The target is stromal cell-derived factor 2-like protein from Dictyostelium discoideum: NESQYEDHPITKVTYGSMVKLAHVPTNFRLHSHKVSYGSSGGGSGQQSVTGFPENDDTNSLWVIKGPHGNRVLQGTVVKNGDIIRLVHSNTKKNLHSHLAVSPLTKQNEVSCFGENGEGDTGDNWIVETESGKEWMRGQVVRFKHADTKTYLQAIESAKYQNPIPGQIEISGGKSKNEDTKWRTEEGIYFDEK

The starting design is a 74-residue minibinder: LSEEKLEKIAELAKEMYEDYAEQLKEEEGITYSVEVEVEENEKGQVVVNPELTDIETGEPSENVIKDQVSGLGR

Backbone model:
Amino acid sequence: NESQYEDHPITKVTYGSMVKLAHVPTNFRLHSHKVSYGSSGGGSGQQSVTGFPENDDTNSLWVIKGPHGNRVLQGTVVKNGDIIRLVHSNTKKNLHSHLAVSPLTKQNEVSCFGENGEGDTGDNWIVETESGKEWMRGQVVRFKHADTKTYLQAIESAKYQNPIPGQIEISGGKSKNEDTKWRTEEGIYFDEK
Amino acid sequence: LSEEKLEKIAELAKEMYEDYAEQLKEEEGITYSVEVEVEENEKGQVVVNPELTDIETGEPSENVIKDQVSGLGR
């Protein structure tokens, strides 16, 4: 079910906003935590990113920032084709992808990277709105990784066991499909300036 | 919703609005003090109440939506 947006006067997603991102097919939220991937088996050892099943979770909050190396003023509306970073609120690390291998489906690993928000171009994601226009709250959006050209995705059957049972793998996938669909949920949204 | 979680949300919200106050200082030349209160309303929703106050005049910023219901904690 979609978030309750009738209590919010803001309908557009802007830079600086802090939001949850729900995976449309599963309603799991993009989540990160201080649990790192293993470095054996092709993983990077970087902070892991998962899909989280509960909505009451501050580790599911992400701040929208401009691309690596470029400041974009808060309150600027995010548009189709913009390159952004998604900064994990609790750890200040950037949503990141690379050629390291994800643990379960063996696709491109998606991690959190960067000390105090300092990272590299692997933090850059291209926003793809279905309308081809502004990113609107609750509308389907996709995130295409700028360097690898893969899409942020979750696959429902790729569920972890110990130590994070019930969470699902997040990876970069080559195919644009239902599993690459996301939408914003609850958050603190900046008004458009 | 636990007290610890509400305090964490308030911490994160304060960081957001402190960054925004720095932007307003650059754009307007006004230094704002930042206070953010977070509370749970009767419906169980988290309400974020930022207040950016001009330190010279005591007037609030017009660029901030007050009493913002975040939906966090529902």

The site combines a hydrophobic patch, formed by target Met18, Ile188 and Phe190, with an exposed strand edge at Gly187 and Tyr189. The binder's first helix covers the patch and makes salt bridges around it, while its third strand hydrogen-bonds to the edge. All structures and binding outcomes here are computational predictions, and none comes from an assay.

## Variant 1: S70V

Binder Ser70, in the third strand, shares a backbone hydrogen bond with target Gly187. Replacing it with valine is predicted to improve binding. Val70 rests against target Ile188 and its backbone bonds to Lys20. Valine's nonpolar surface and preference for strands may both help. S70V is carried forward.

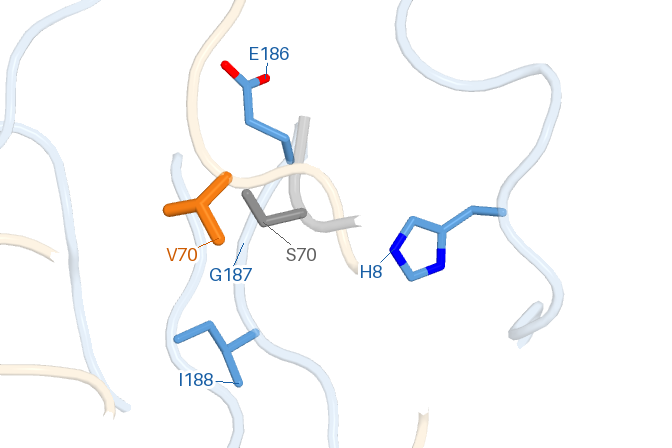
S70V, with the old side chain gray, the new one orange, and target residues including Gly187 and Ile188 blue. Here and below, any dashes link polar atoms that lie close in one sampled model; the discussion ignores those that don't recur across predictions.

## Variant 2: L1N, E27Y, V48W

Binder Leu1 grazes target Asp56, helix residue Glu27 pairs with target Lys193, and strand residue Val48 touches target Ile188. This variant is predicted to bind much more weakly than the best design so far. The binder shifts, its Tyr27 meeting target Leu73 while its Trp48 stays on Ile188. The lost salt bridge or tryptophan's bulk could be responsible.

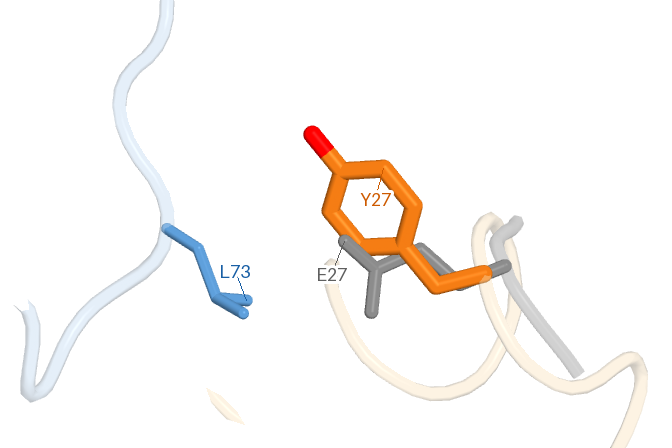
E27Y near target Leu73, with the old binder overlaid on the new pose.

## Variant 3: V70A

Alanine trims binder Val70, which contacts target Lys20 and Ile188. The predicted effect is negative. Ala70 makes backbone bonds with target Glu186 and Gly187 but leaves Ile188, suggesting that these bonds cannot make up for valine's packing.

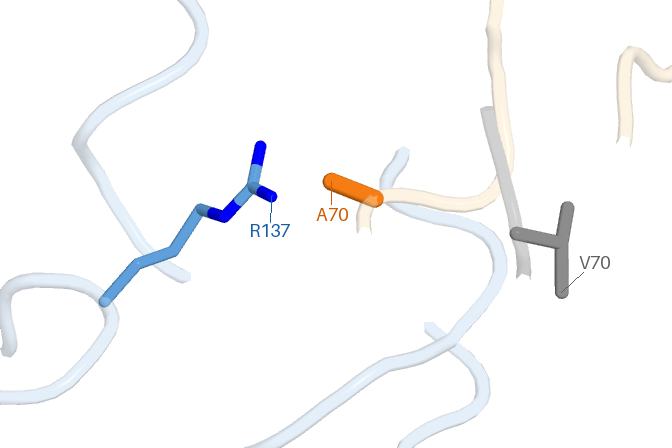
V70A near target Arg137, with the old binder overlaid on the new pose.

## Variant 4: I65P

Ile65, in a binder loop, lies against target Ile10 and Asp191. Proline here is predicted to impair binding. Pro65 meets target Phe190 and Lys193 as the binder moves, and the helix loses packing against target Asp56, Thr58 and Asn90. Proline's constrained backbone may force this movement.

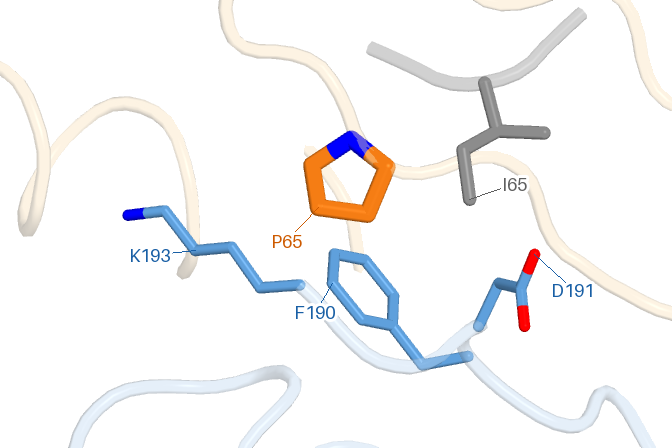
I65P near target Phe190, Asp191 and Lys193, with the binders superimposed.

## Variant 5: Q23Y, I65F, L72K

Binder Gln23, on the helix, touches target Leu73 and bonds to the Gln74 backbone. In the binder's loops, Ile65 contacts target Ile10 and Asp191, and Leu72 contacts target Asn55. Together the mutations are predicted to impair binding. Tyr23 reaches target Arg71, Phe65 adds target His8, and Lys72 only brushes target Glu186. Losing glutamine's hydrogen bond or leucine's packing may outweigh the aromatic contacts.

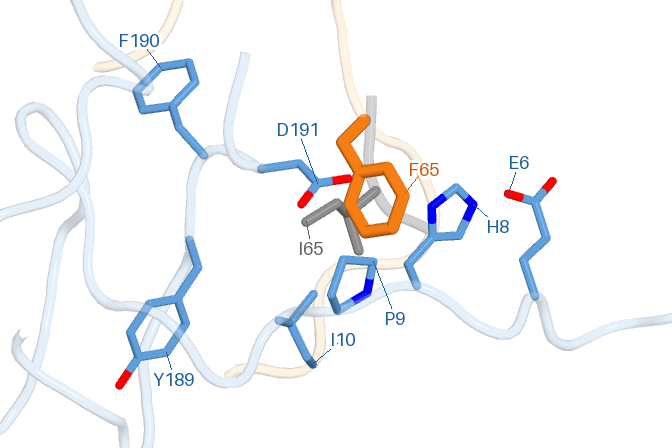
I65F near target His8, Ile10 and Asp191.

## Variant 6: L1K, I65F, V70K

Binder Leu1 skims target Asp56, Ile65 touches target Ile10 and Asp191, and Val70 sits on target Ile188. The combined predicted effect is negative. In a shifted pose, Lys1 has no stable partner, Phe65 meets target Lys193, and Lys70 bonds to the target backbone at Tyr5 and Glu6. Lysine may draw the strand away from the hydrophobic patch, though its effect is not isolated.

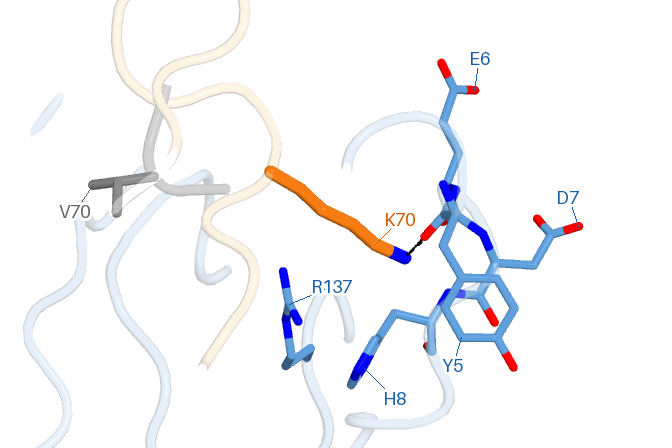
V70K near target Tyr5, Glu6 and His8, with the binders superimposed.

## Variant 7: E62K, I65P

Both mutations fall in a binder loop, where Glu62 has no lasting contact and Ile65 meets target Ile10 and Asp191. The variant is predicted to bind more weakly. Lys62 stays free, while Pro65 moves onto target Phe190 and the pose shifts. The resemblance to variant 4 suggests proline as the cause.

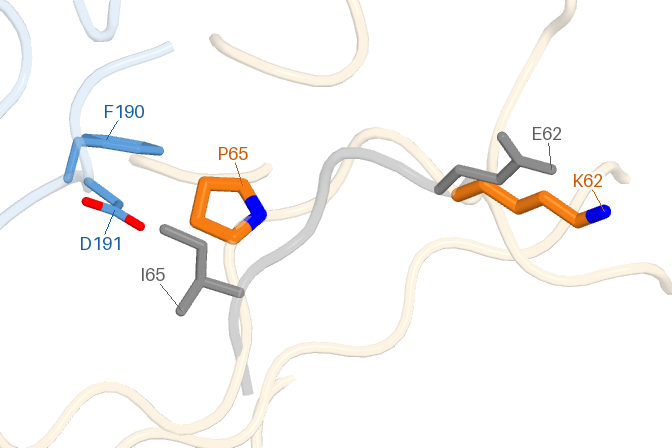
I65P and E62K, with target Phe190 and Asp191 and the binders superimposed.

## Variant 8: E15D, E27W, I65R

Binder Glu15 and Glu27 form salt bridges with target Lys92 and Lys193, respectively, and binder Ile65 touches target Ile10 and Asp191. These mutations are predicted to impair binding. Asp15 keeps its bridge, Arg65 gains one to target Asp191, and Trp27 lies on target Leu73. As in variant 2, losing Glu27's charge pair is a possible cost.

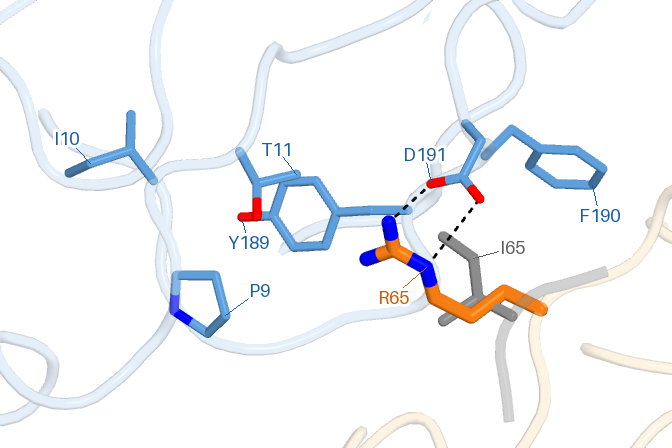
I65R near target Ile10 and Asp191.

## Variant 9: L1M, Q68V, V70Y

Binder Leu1 grazes target Asp56. Binder Gln68 and Val70 both touch target Ile188, and Gln68 bonds to the backbone of target Tyr189. The predicted effect of changing all three is negative. Met1 remains peripheral, Val68 reaches target Gln4, His8 and Arg137, and Tyr70 settles by target Lys20 and Leu61. Both strand positions leave Ile188, perhaps without enough compensation.

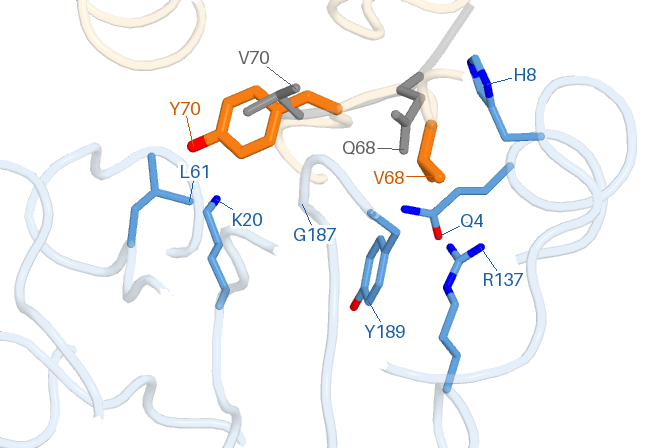
Q68V and V70Y among target His8, Lys20, Leu61 and Tyr189.

## Variant 10: Q68V

Only binder Gln68 changes, the residue that touches target Ile188 and bonds to Tyr189. With valine there, the design is predicted to bind more weakly. The pose shifts and Val68 meets target Tyr5 and Ile10. In this setting, glutamine's hydrogen bond probably helps position the strand.

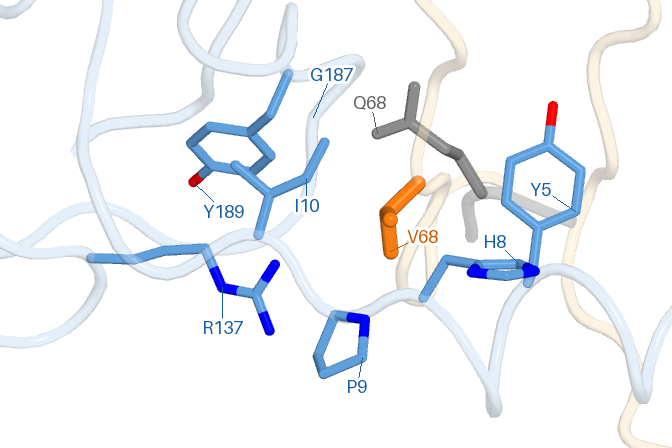
Q68V near target Tyr5, Ile10 and Tyr189.

## Variant 11: L1M, V38A

Binder Leu1 scarcely reaches target Asp56, and Val38, in the binder's first strand, has no persistent target contact. The predicted effect is about neutral. Neither new residue engages the target steadily, which likely explains the tolerance. Variant 1 remains the best design so far.

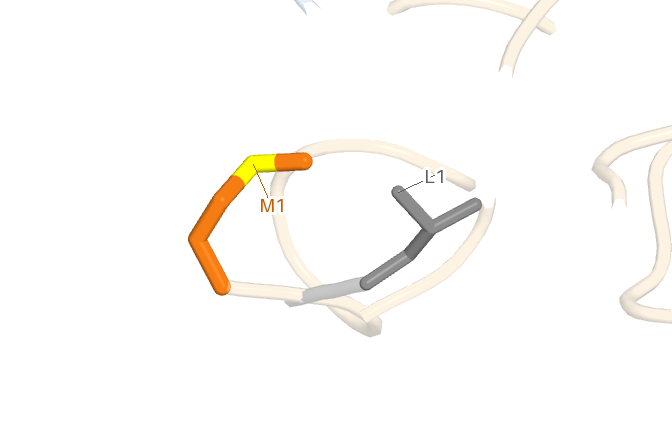
L1M with the binders superimposed and no target residue close enough to draw.

## Variant 12: K8S, L12W, D19Q

Along the binder helix, Lys8 touches target Asn90, Leu12 nestles against target Met18 and Ser89, and Asp19 brushes target Gln74. The predicted effect is strongly negative. The binder adopts a different pose: Ser8 loses contact, Trp12 spreads across the hydrophobic patch, and Gln19 bonds to target Lys65. Tryptophan may be too large for the original fit, although the other mutations could contribute.

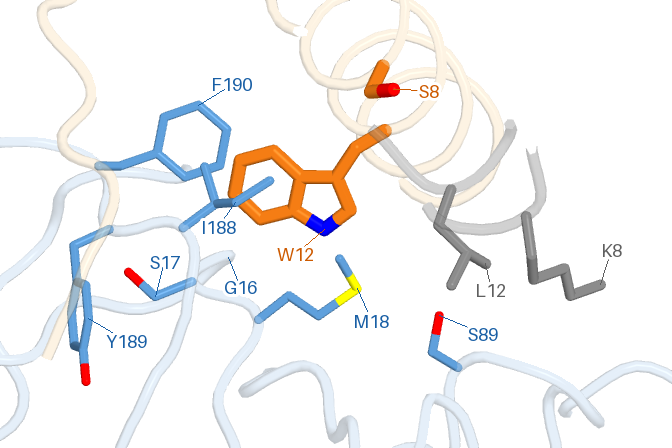
L12W and K8S, with target Met18, Ser89, Ile188 and Phe190.

## Variant 13: I65P, Q68V, V70Y

Binder Ile65 contacts target Ile10 and Asp191, Gln68 bonds to target Tyr189, and Val70 rests on target Ile188. This combination is predicted to bind more tightly than variant 1 and is carried forward.

The binder shifts, and its Lys66, Val68 and Tyr70 pair backbone to backbone with target Asp191, Tyr189 and Gly187, respectively, as in a β-sheet. Pro65 touches target Phe190, while Tyr70 meets target Pro9, Thr11, Arg137 and Tyr189. I65P and Q68V are each predicted to impair binding alone, so the mutations appear to cooperate, perhaps by aligning the strand with the target's edge.

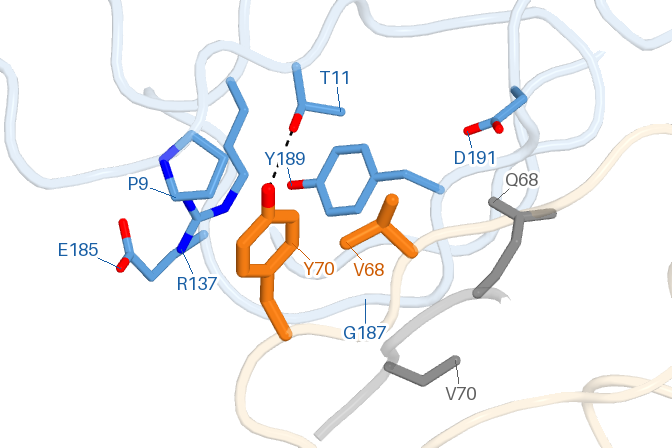
V70Y and Q68V near target Thr11, Gly187 and Tyr189, with the binders superimposed.

## Variant 14: Q23Y, V68Q

Binder Gln23 touches target Leu73 and bonds to the Gln74 backbone, while binder Val68 pairs with target Tyr189. Mutating both is predicted to impair binding severely. Tyr23 keeps only the Leu73 contact, Gln68 moves to target Pro9, and binder Lys66 loses its bond to target Asp191. Disrupted strand pairing is a likely cause, possibly compounded by the lost bond to Gln74.

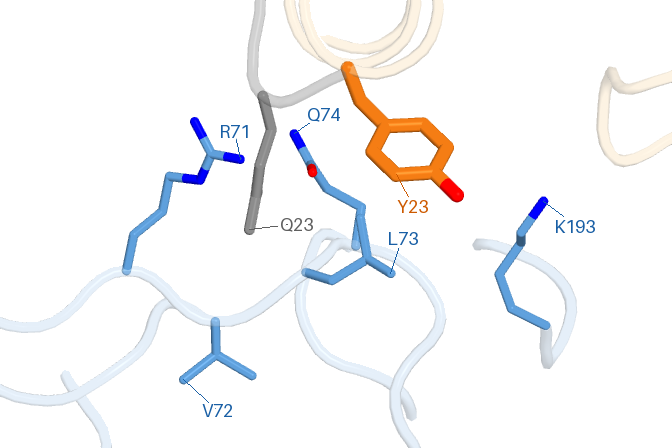
Q23Y near target Arg71, Leu73 and Gln74.

## Variant 15: D67A, Y70V

In the binder strand, Asp67 lies against target Ile188, and Tyr70 touches target Pro9, Thr11, Arg137 and Tyr189. Relative to variant 13, the predicted effect is positive, and both mutations are kept. Ala67 lightly touches the hydrophobic patch. Val70 retains the backbone bond to target Gly187 and contacts His8, Arg137 and Tyr189, while binder Glu27 regains its bridge to target Lys193. Removing a charge beside the patch may help, but neither mutation is tested alone.

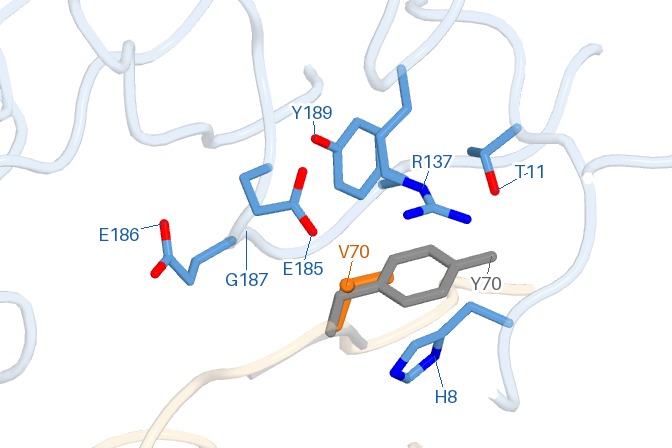
Y70V near target His8, Arg137, Gly187 and Tyr189.

## What the target wants

The overall best is variant 15, which carries I65P, D67A, Q68V and S70V and is predicted to bind much more tightly than the start: LSEEKLEKIAELAKEMYEDYAEQLKEEEGITYSVEVEVEENEKGQVVVNPELTDIETGEPSENVPKAVVVGLGR

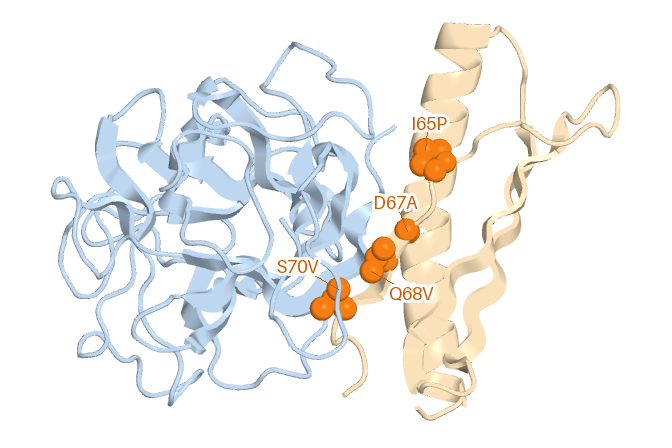
The final complex, with the target pale blue, the binder pale orange, and side chains that differ from the start as orange spheres.

The predictions favor a helix that covers target Met18, Ile188 and Phe190 with nonpolar and aromatic side chains: binder Leu12, Met16, Tyr17 and Tyr20. Around these, acidic binder residues 15, 19 and 27 pair with target Lys92, Lys65 and Lys193. Binder Lys5 pairs with target Asp56, and binder Gln23 bonds to the target backbone at Gln74.

They also favor a strand paired with target Gly187, Tyr189 and Asp191. Proline at binder position 65, a small uncharged residue at 67 and valines at 68 and 70 suit this edge as a set. Changes to avoid include I65P or Q68V in isolation and alanine at 70. Large aromatics at binder positions 12, 23, 27 and 48, and lysine at 70, also appear disfavored, though each is seen only alongside other mutations.